A phenylalanine on a short helix is the landmark of this site on the ficolin-2-like protein of Rhopilema esculentum. A 68-residue minibinder lays its second helix against that ring, while its third helix runs along neighbouring loops.

Target: MTTKGGGWTIIQRRVNNDFDFHRNWNDYKTGFGNALGNFWLGLEAIHQFTKDGVVTLRVELKRDDGKSGYAEYRGFKIGDESSKYRLTLGNFSDNGVGNAMADNDGMKFSTKDQDNDVVSFSCAQDWEGGWWYHSCFRANLNNGFYSSVKGHPDFEMPKRMSWKTWSGNFGDITFSEMKLKTVD

Starting binder: QKPKLSLEEKIKQMKEGAKILNPYLTGEEKKVISILKKLATNEKSVDNALSVISYFANEKGVEIDLSP

All structures and binding changes here come from computer prediction, not laboratory measurement. Each variant is compared with the parent, the best design up to that point.

## Positions 28 and 51

Binder Glu28 touches target Gly6 and hydrogen-bonds to Thr182; binder Ser51 bonds to the target's Ala35 backbone. Do glutamate 28 to tryptophan and serine 51 to tyrosine increase predicted binding, decrease it or leave it unchanged?

They decrease it sharply, leaving no reliable placement for the binder. Either bulky ring could disrupt a close polar contact.

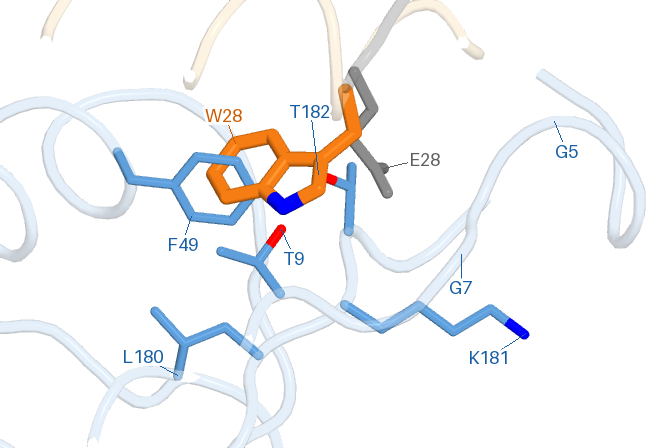
Glutamate 28 to tryptophan, overlaid on the parent's pose near target Phe49 and Thr182, with the old side chain gray, the new orange and target residues blue. Each close-up shows one of several predicted models, with close polar atoms joined by dashes; some don't hold up in repeat predictions, and the text doesn't count them.

## Position 48

Binder Asn48 hydrogen-bonds to the backbone of target Thr30 and Leu41 and touches Gly31. Would asparagine 48 to threonine mature predicted affinity?

No, it stays about flat, and the parent is kept. Threonine bonds to the target backbone at Thr30 and Gly31 and rests against Leu41, while binder Glu28 loses target Gly6. One small polar side chain apparently substitutes for another.

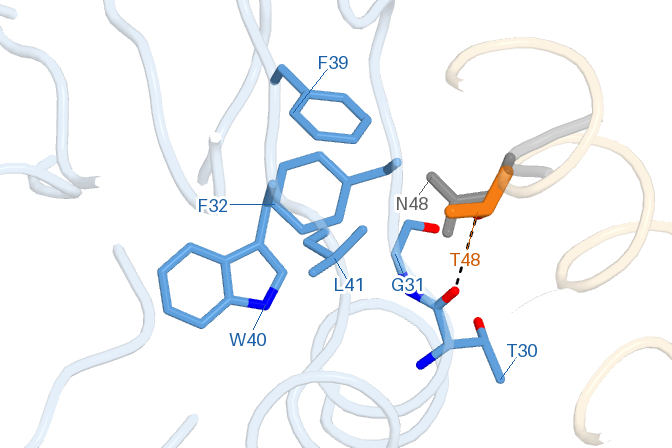
Asparagine 48 to threonine beside target Thr30, Gly31 and Leu41.

## Positions 29 and 45

Binder Glu29 has no lasting target contact, and Ser45 only grazes target Thr30. Are glutamate 29 to arginine and serine 45 to aspartate expected to enhance or reduce affinity?

They are expected to reduce it greatly, and the binder's position becomes uncertain. The old contacts do not explain this, though both mutations alter charge near the interface.

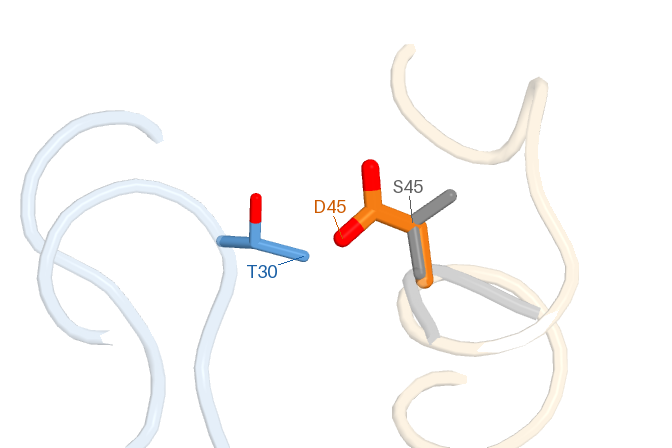
Serine 45 to aspartate, overlaid on the parent's pose near target Thr30.

## Positions 32 and 56

Binder Val32 sits against target Thr9 and Phe49, while binder Phe56 makes no consistent contact. With valine 32 to isoleucine and phenylalanine 56 to arginine, is predicted binding worse than the parent's?

No, it is better, and this variant becomes the parent. Ile32 keeps valine's partners, Arg56 hydrogen-bonds to the target's Trp8 backbone, and binder Glu28 loses target Gly6. Fuller packing, the new bond or both may contribute.

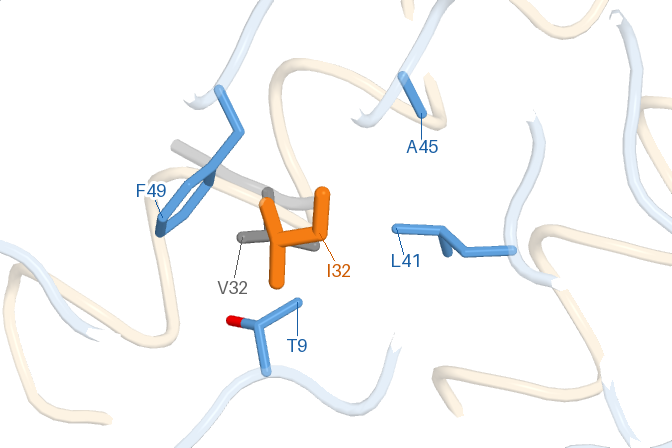
Valine 32 to isoleucine among target Thr9, Leu41, Ala45 and Phe49.

## Positions 36 and 39

On the second helix, Leu36 meets target Leu41, and Leu39 meets target Glu44 and Ala45. Is it true that leucine 36 to valine and leucine 39 to glutamine would impair predicted recognition?

True, and severely: no dependable binding arrangement emerges. Valine is shorter and glutamine more polar, so either might weaken this nonpolar contact surface.

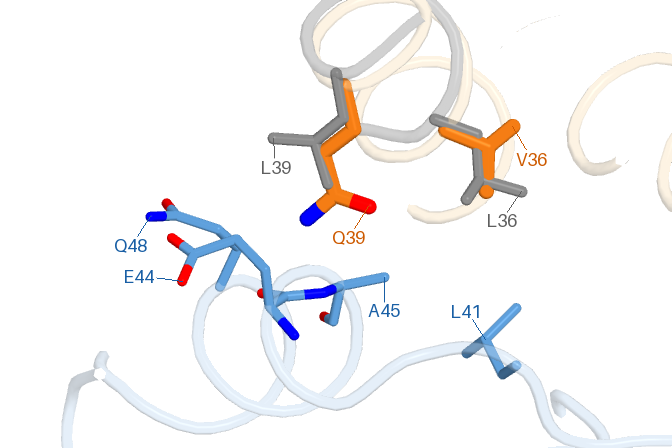
Leucine 36 to valine and leucine 39 to glutamine, overlaid on the parent's pose by target Leu41, Glu44 and Ala45.

## Position 56

Binder Arg56 reaches from the third helix to bond with the target's Trp8 backbone. Could you say whether arginine 56 to valine is favourable for predicted binding?

It is strongly unfavourable. Valine makes no sustained target contact, being short and unable to hydrogen-bond through its side chain. This suggests that arginine contributes to the earlier gain.

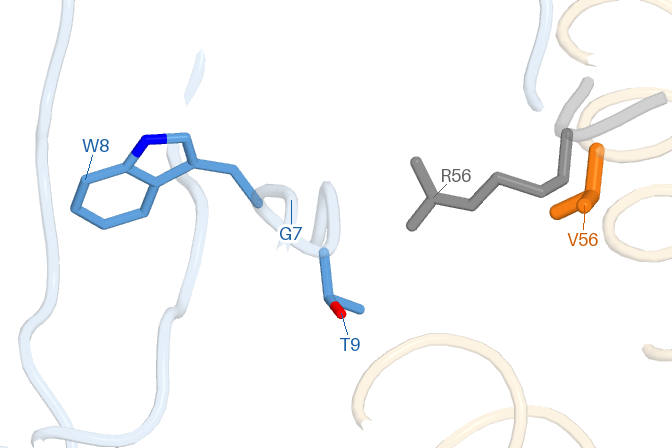
Arginine 56 to valine near target Gly7, Trp8 and Thr9.

## Position 35

Binder Ile35 nestles against target Ala45, Gln48 and Phe49. Does isoleucine 35 to leucine raise predicted binding, lower it or leave it unchanged?

It lowers it steeply, with no trustworthy pose. The two residues match in size and greasiness but branch at different carbons, so the fit against this target helix probably depends on shape.

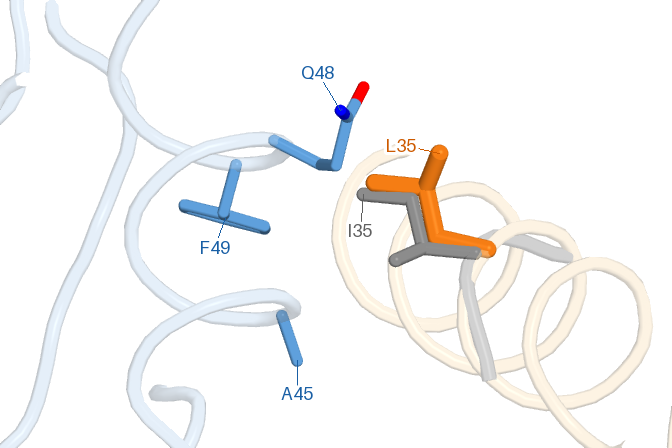
Isoleucine 35 to leucine, overlaid on the parent's pose against target Ala45, Gln48 and Phe49.

## Positions 32 and 55

Binder Ile32 contacts target Thr9 and Phe49, and binder Tyr55 covers target Ile10, Ala35 and Leu36. Would isoleucine 32 to valine with tyrosine 55 to tryptophan mature predicted affinity?

No, it erodes badly, and the binder cannot be placed with confidence. The starting design accommodates Val32, so the larger tryptophan is the likelier cause, although it is not tested alone.

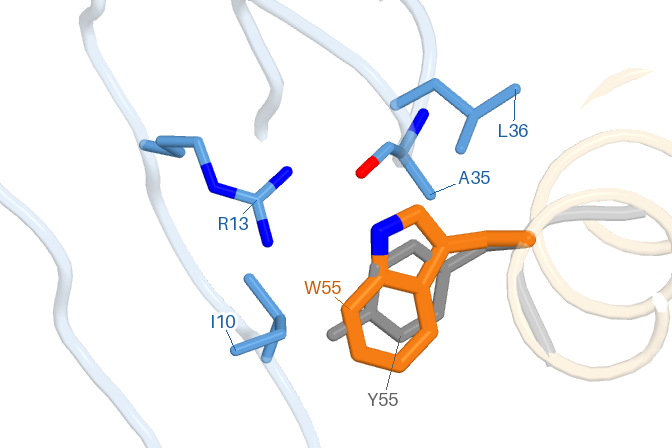
Tyrosine 55 to tryptophan, overlaid on the parent's pose near target Ile10, Ala35 and Leu36.

## Positions 48 and 55

Binder Asn48 bonds to the backbone of target Thr30 and Leu41, while Tyr55 lies on target Ile10, Ala35 and Leu36. Should asparagine 48 to glutamine and tyrosine 55 to methionine be expected to enhance or reduce affinity?

They are expected to reduce it heavily, leaving the pose unresolved. Glutamine's extra carbon may push its amide past the backbone partners, but this variant alone cannot separate the mutations.

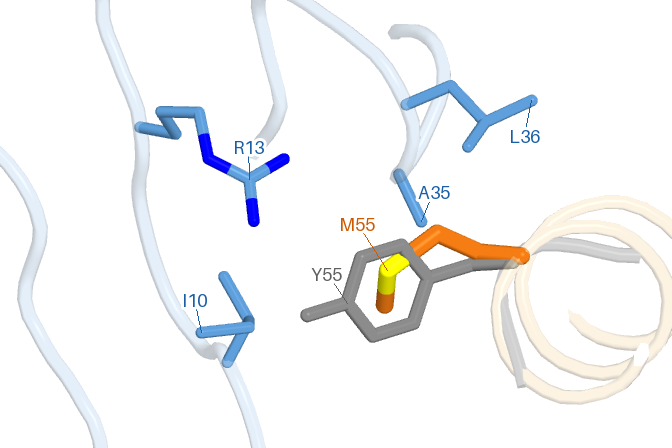
Tyrosine 55 to methionine, overlaid on the parent's pose near target Ile10, Ala35 and Leu36.

## Position 28

Binder Glu28, on the second helix, hydrogen-bonds to both the backbone and side chain of target Thr182. Does glutamate 28 to aspartate make a worse predicted binder than the parent?

No, a better one, and the mutation is carried forward. Aspartate keeps those bonds and also touches target Phe49. The shorter side chain plausibly fits more snugly while offering the same acidic group.

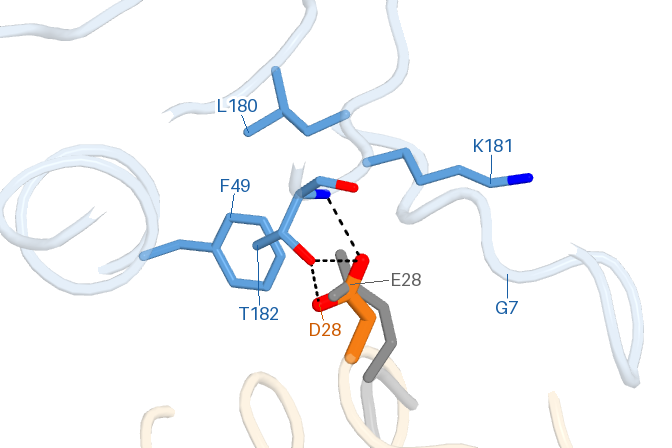
Glutamate 28 to aspartate beside target Phe49 and Thr182.

## Position 55

Binder Tyr55 still rests on target Ile10, Ala35 and Leu36. Is it true that tyrosine 55 to methionine alone would impair predicted recognition?

Not true; it holds about steady, and the parent stays. Methionine keeps target Ala35 and Leu36 and trades Ile10 for Met1, so a flexible nonpolar chain seems sufficient. That points to Gln48 in the earlier pairing, although the parent has since changed.

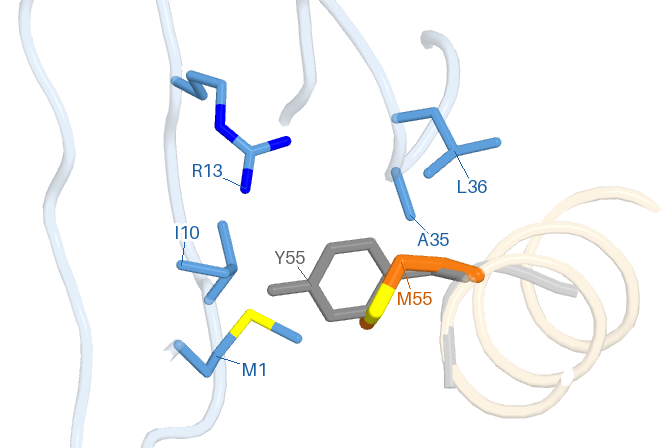
Tyrosine 55 to methionine among target Met1, Ile10, Ala35 and Leu36.

## Position 58

Binder Asn58, on the third helix, leans against target Leu36. Is asparagine 58 to phenylalanine favourable for predicted binding?

No, it is very unfavourable. Phenylalanine still touches target Leu36, and binder Lys44 gains a contact with target Thr30. These contacts do not account for the loss.

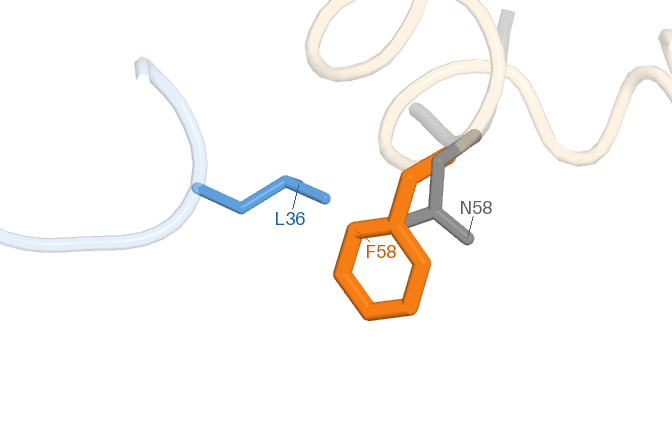
Asparagine 58 to phenylalanine next to target Leu36.

## Position 31

In the parent, binder Lys31 lies against target Phe49 and hydrogen-bonds to its backbone. Is predicted binding increased, decreased or unchanged by lysine 31 to threonine?

It is greatly decreased. Threonine still touches target Phe49 but loses the bond, probably because it is too short to reach the backbone as lysine's amino group does.

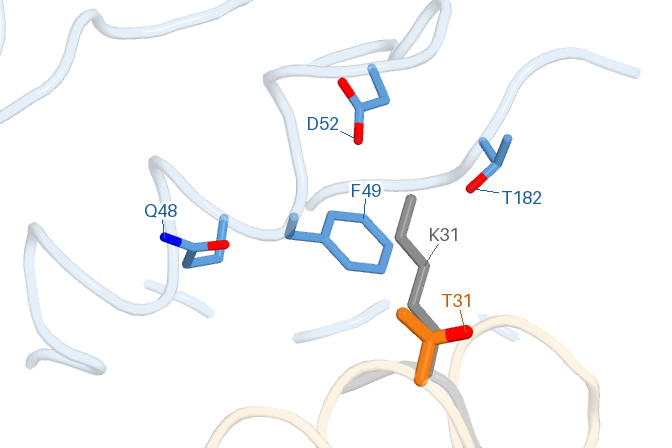
Lysine 31 to threonine near target Gln48, Phe49 and Asp52.

## Returning to 48 and 55

Binder Asn48 holds the backbone of target Thr30 and Leu41, and Tyr55 contacts target Ile10, Ala35 and Leu36. Would asparagine 48 to threonine together with tyrosine 55 to methionine mature predicted affinity?

No, it remains roughly flat, so neither is adopted. Thr48 bonds to the target's Thr30 backbone and touches Phe39 and Leu41. Met55 keeps target Ala35 and Leu36, while binder Val52 loses target Phe39. The individually tolerated mutations appear compatible.

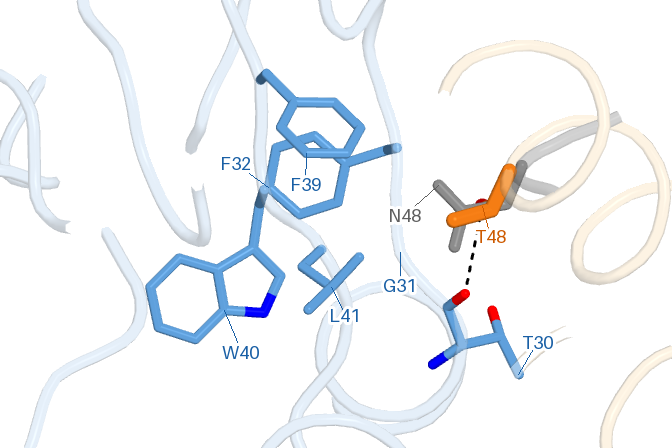
Asparagine 48 to threonine among target Thr30, Phe39 and Leu41.

## Positions 36 and 48

Binder Leu36 packs against target Leu41, whose backbone, like that of Thr30, bonds to binder Asn48. Are leucine 36 to tyrosine and asparagine 48 to methionine expected to enhance or reduce affinity?

They are expected to reduce it substantially. Tyr36 bonds to the target's Leu41 backbone and reaches Ala45. Met48 touches target Thr30, Gly31, Phe32, Phe39 and Leu41 but forms no hydrogen bond. Binder Val52 loses target Phe39, and Tyr55 loses target Ile10, suggesting that the added bulk shifts the third helix.

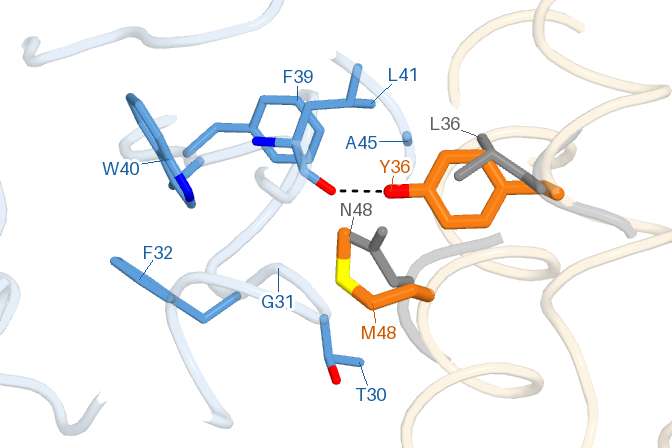
Leucine 36 to tyrosine and asparagine 48 to methionine around target Thr30, Phe39, Leu41 and Ala45.

## Positions 28 and 36

Binder Asp28 bonds to target Thr182 and touches Phe49, while binder Leu36 meets target Leu41. With aspartate 28 to lysine and leucine 36 to arginine, is predicted binding worse than the parent's?

Yes, much worse, and the binder settles in a different pose. Lys28 has no stable partner, and Arg36 bonds to the backbone of target Asp154 instead. Reversing a charge or placing one in the nonpolar patch could each unseat the helix.

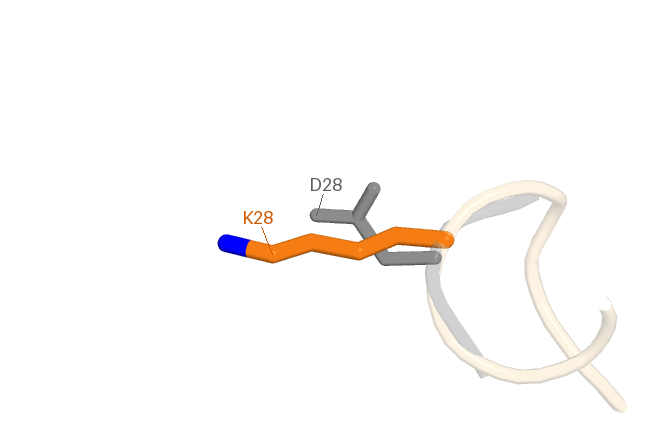
Aspartate 28 to lysine, with the parent overlaid on the variant's pose and no target residue near enough to draw.

## Positions 32 and 36

Binder Ile32 now touches target Thr9, Leu41 and Phe49, sharing Leu41 with binder Leu36. Is it true that isoleucine 32 to serine and leucine 36 to phenylalanine would impair predicted recognition?

True, markedly so, and no credible pose remains. Serine may leave a gap, and phenylalanine may crowd target Leu41; their effects cannot be separated.

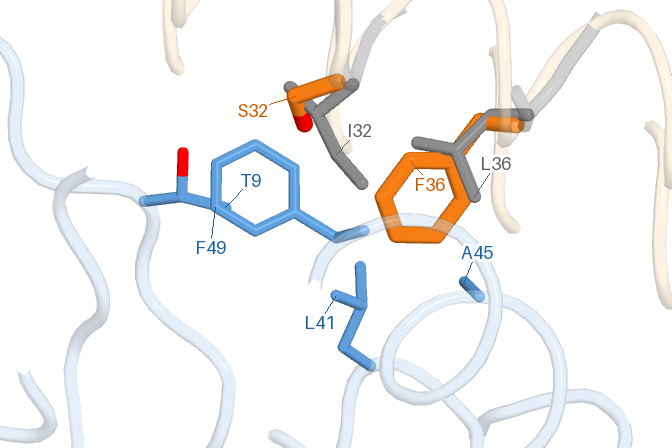
Isoleucine 32 to serine and leucine 36 to phenylalanine, overlaid on the parent's pose near target Thr9, Leu41 and Phe49.

## What the target wants

The best design carries glutamate 28 to aspartate, valine 32 to isoleucine and phenylalanine 56 to arginine. Its interface is confidently modelled, and its predicted binding far exceeds the starting design's.

Final binder: QKPKLSLEEKIKQMKEGAKILNPYLTGDEKKIISILKKLATNEKSVDNALSVISYRANEKGVEIDLSP

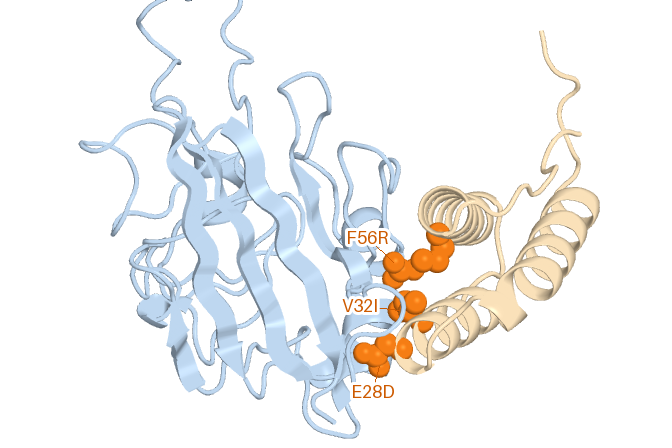
The final complex, with the target pale blue, the binder pale orange and the mutated side chains as orange spheres.

The predictions favour closely fitting aliphatic side chains on the second helix: binder Ile32, Ile35, Leu36 and Leu39 against target Leu41, Ala45 and Phe49. Even leucine at 35 is costly, and every variant altering binder Leu36 fares poorly, though always with a second mutation.

Around that core, they favour polar groups of suitable length: binder Asp28 for target Thr182, and Lys31 and Arg56 for the backbone of target Phe49 and Trp8. Binder position 48 accepts asparagine or threonine, and 55 tyrosine or methionine. The salt bridge from binder Lys44 to target Asp27 persists but is never tested by mutation.

The predictions argue against short replacements at binder positions 31 and 56, phenylalanine at 58 and, less certainly, longer side chains at 48 or tryptophan at 55.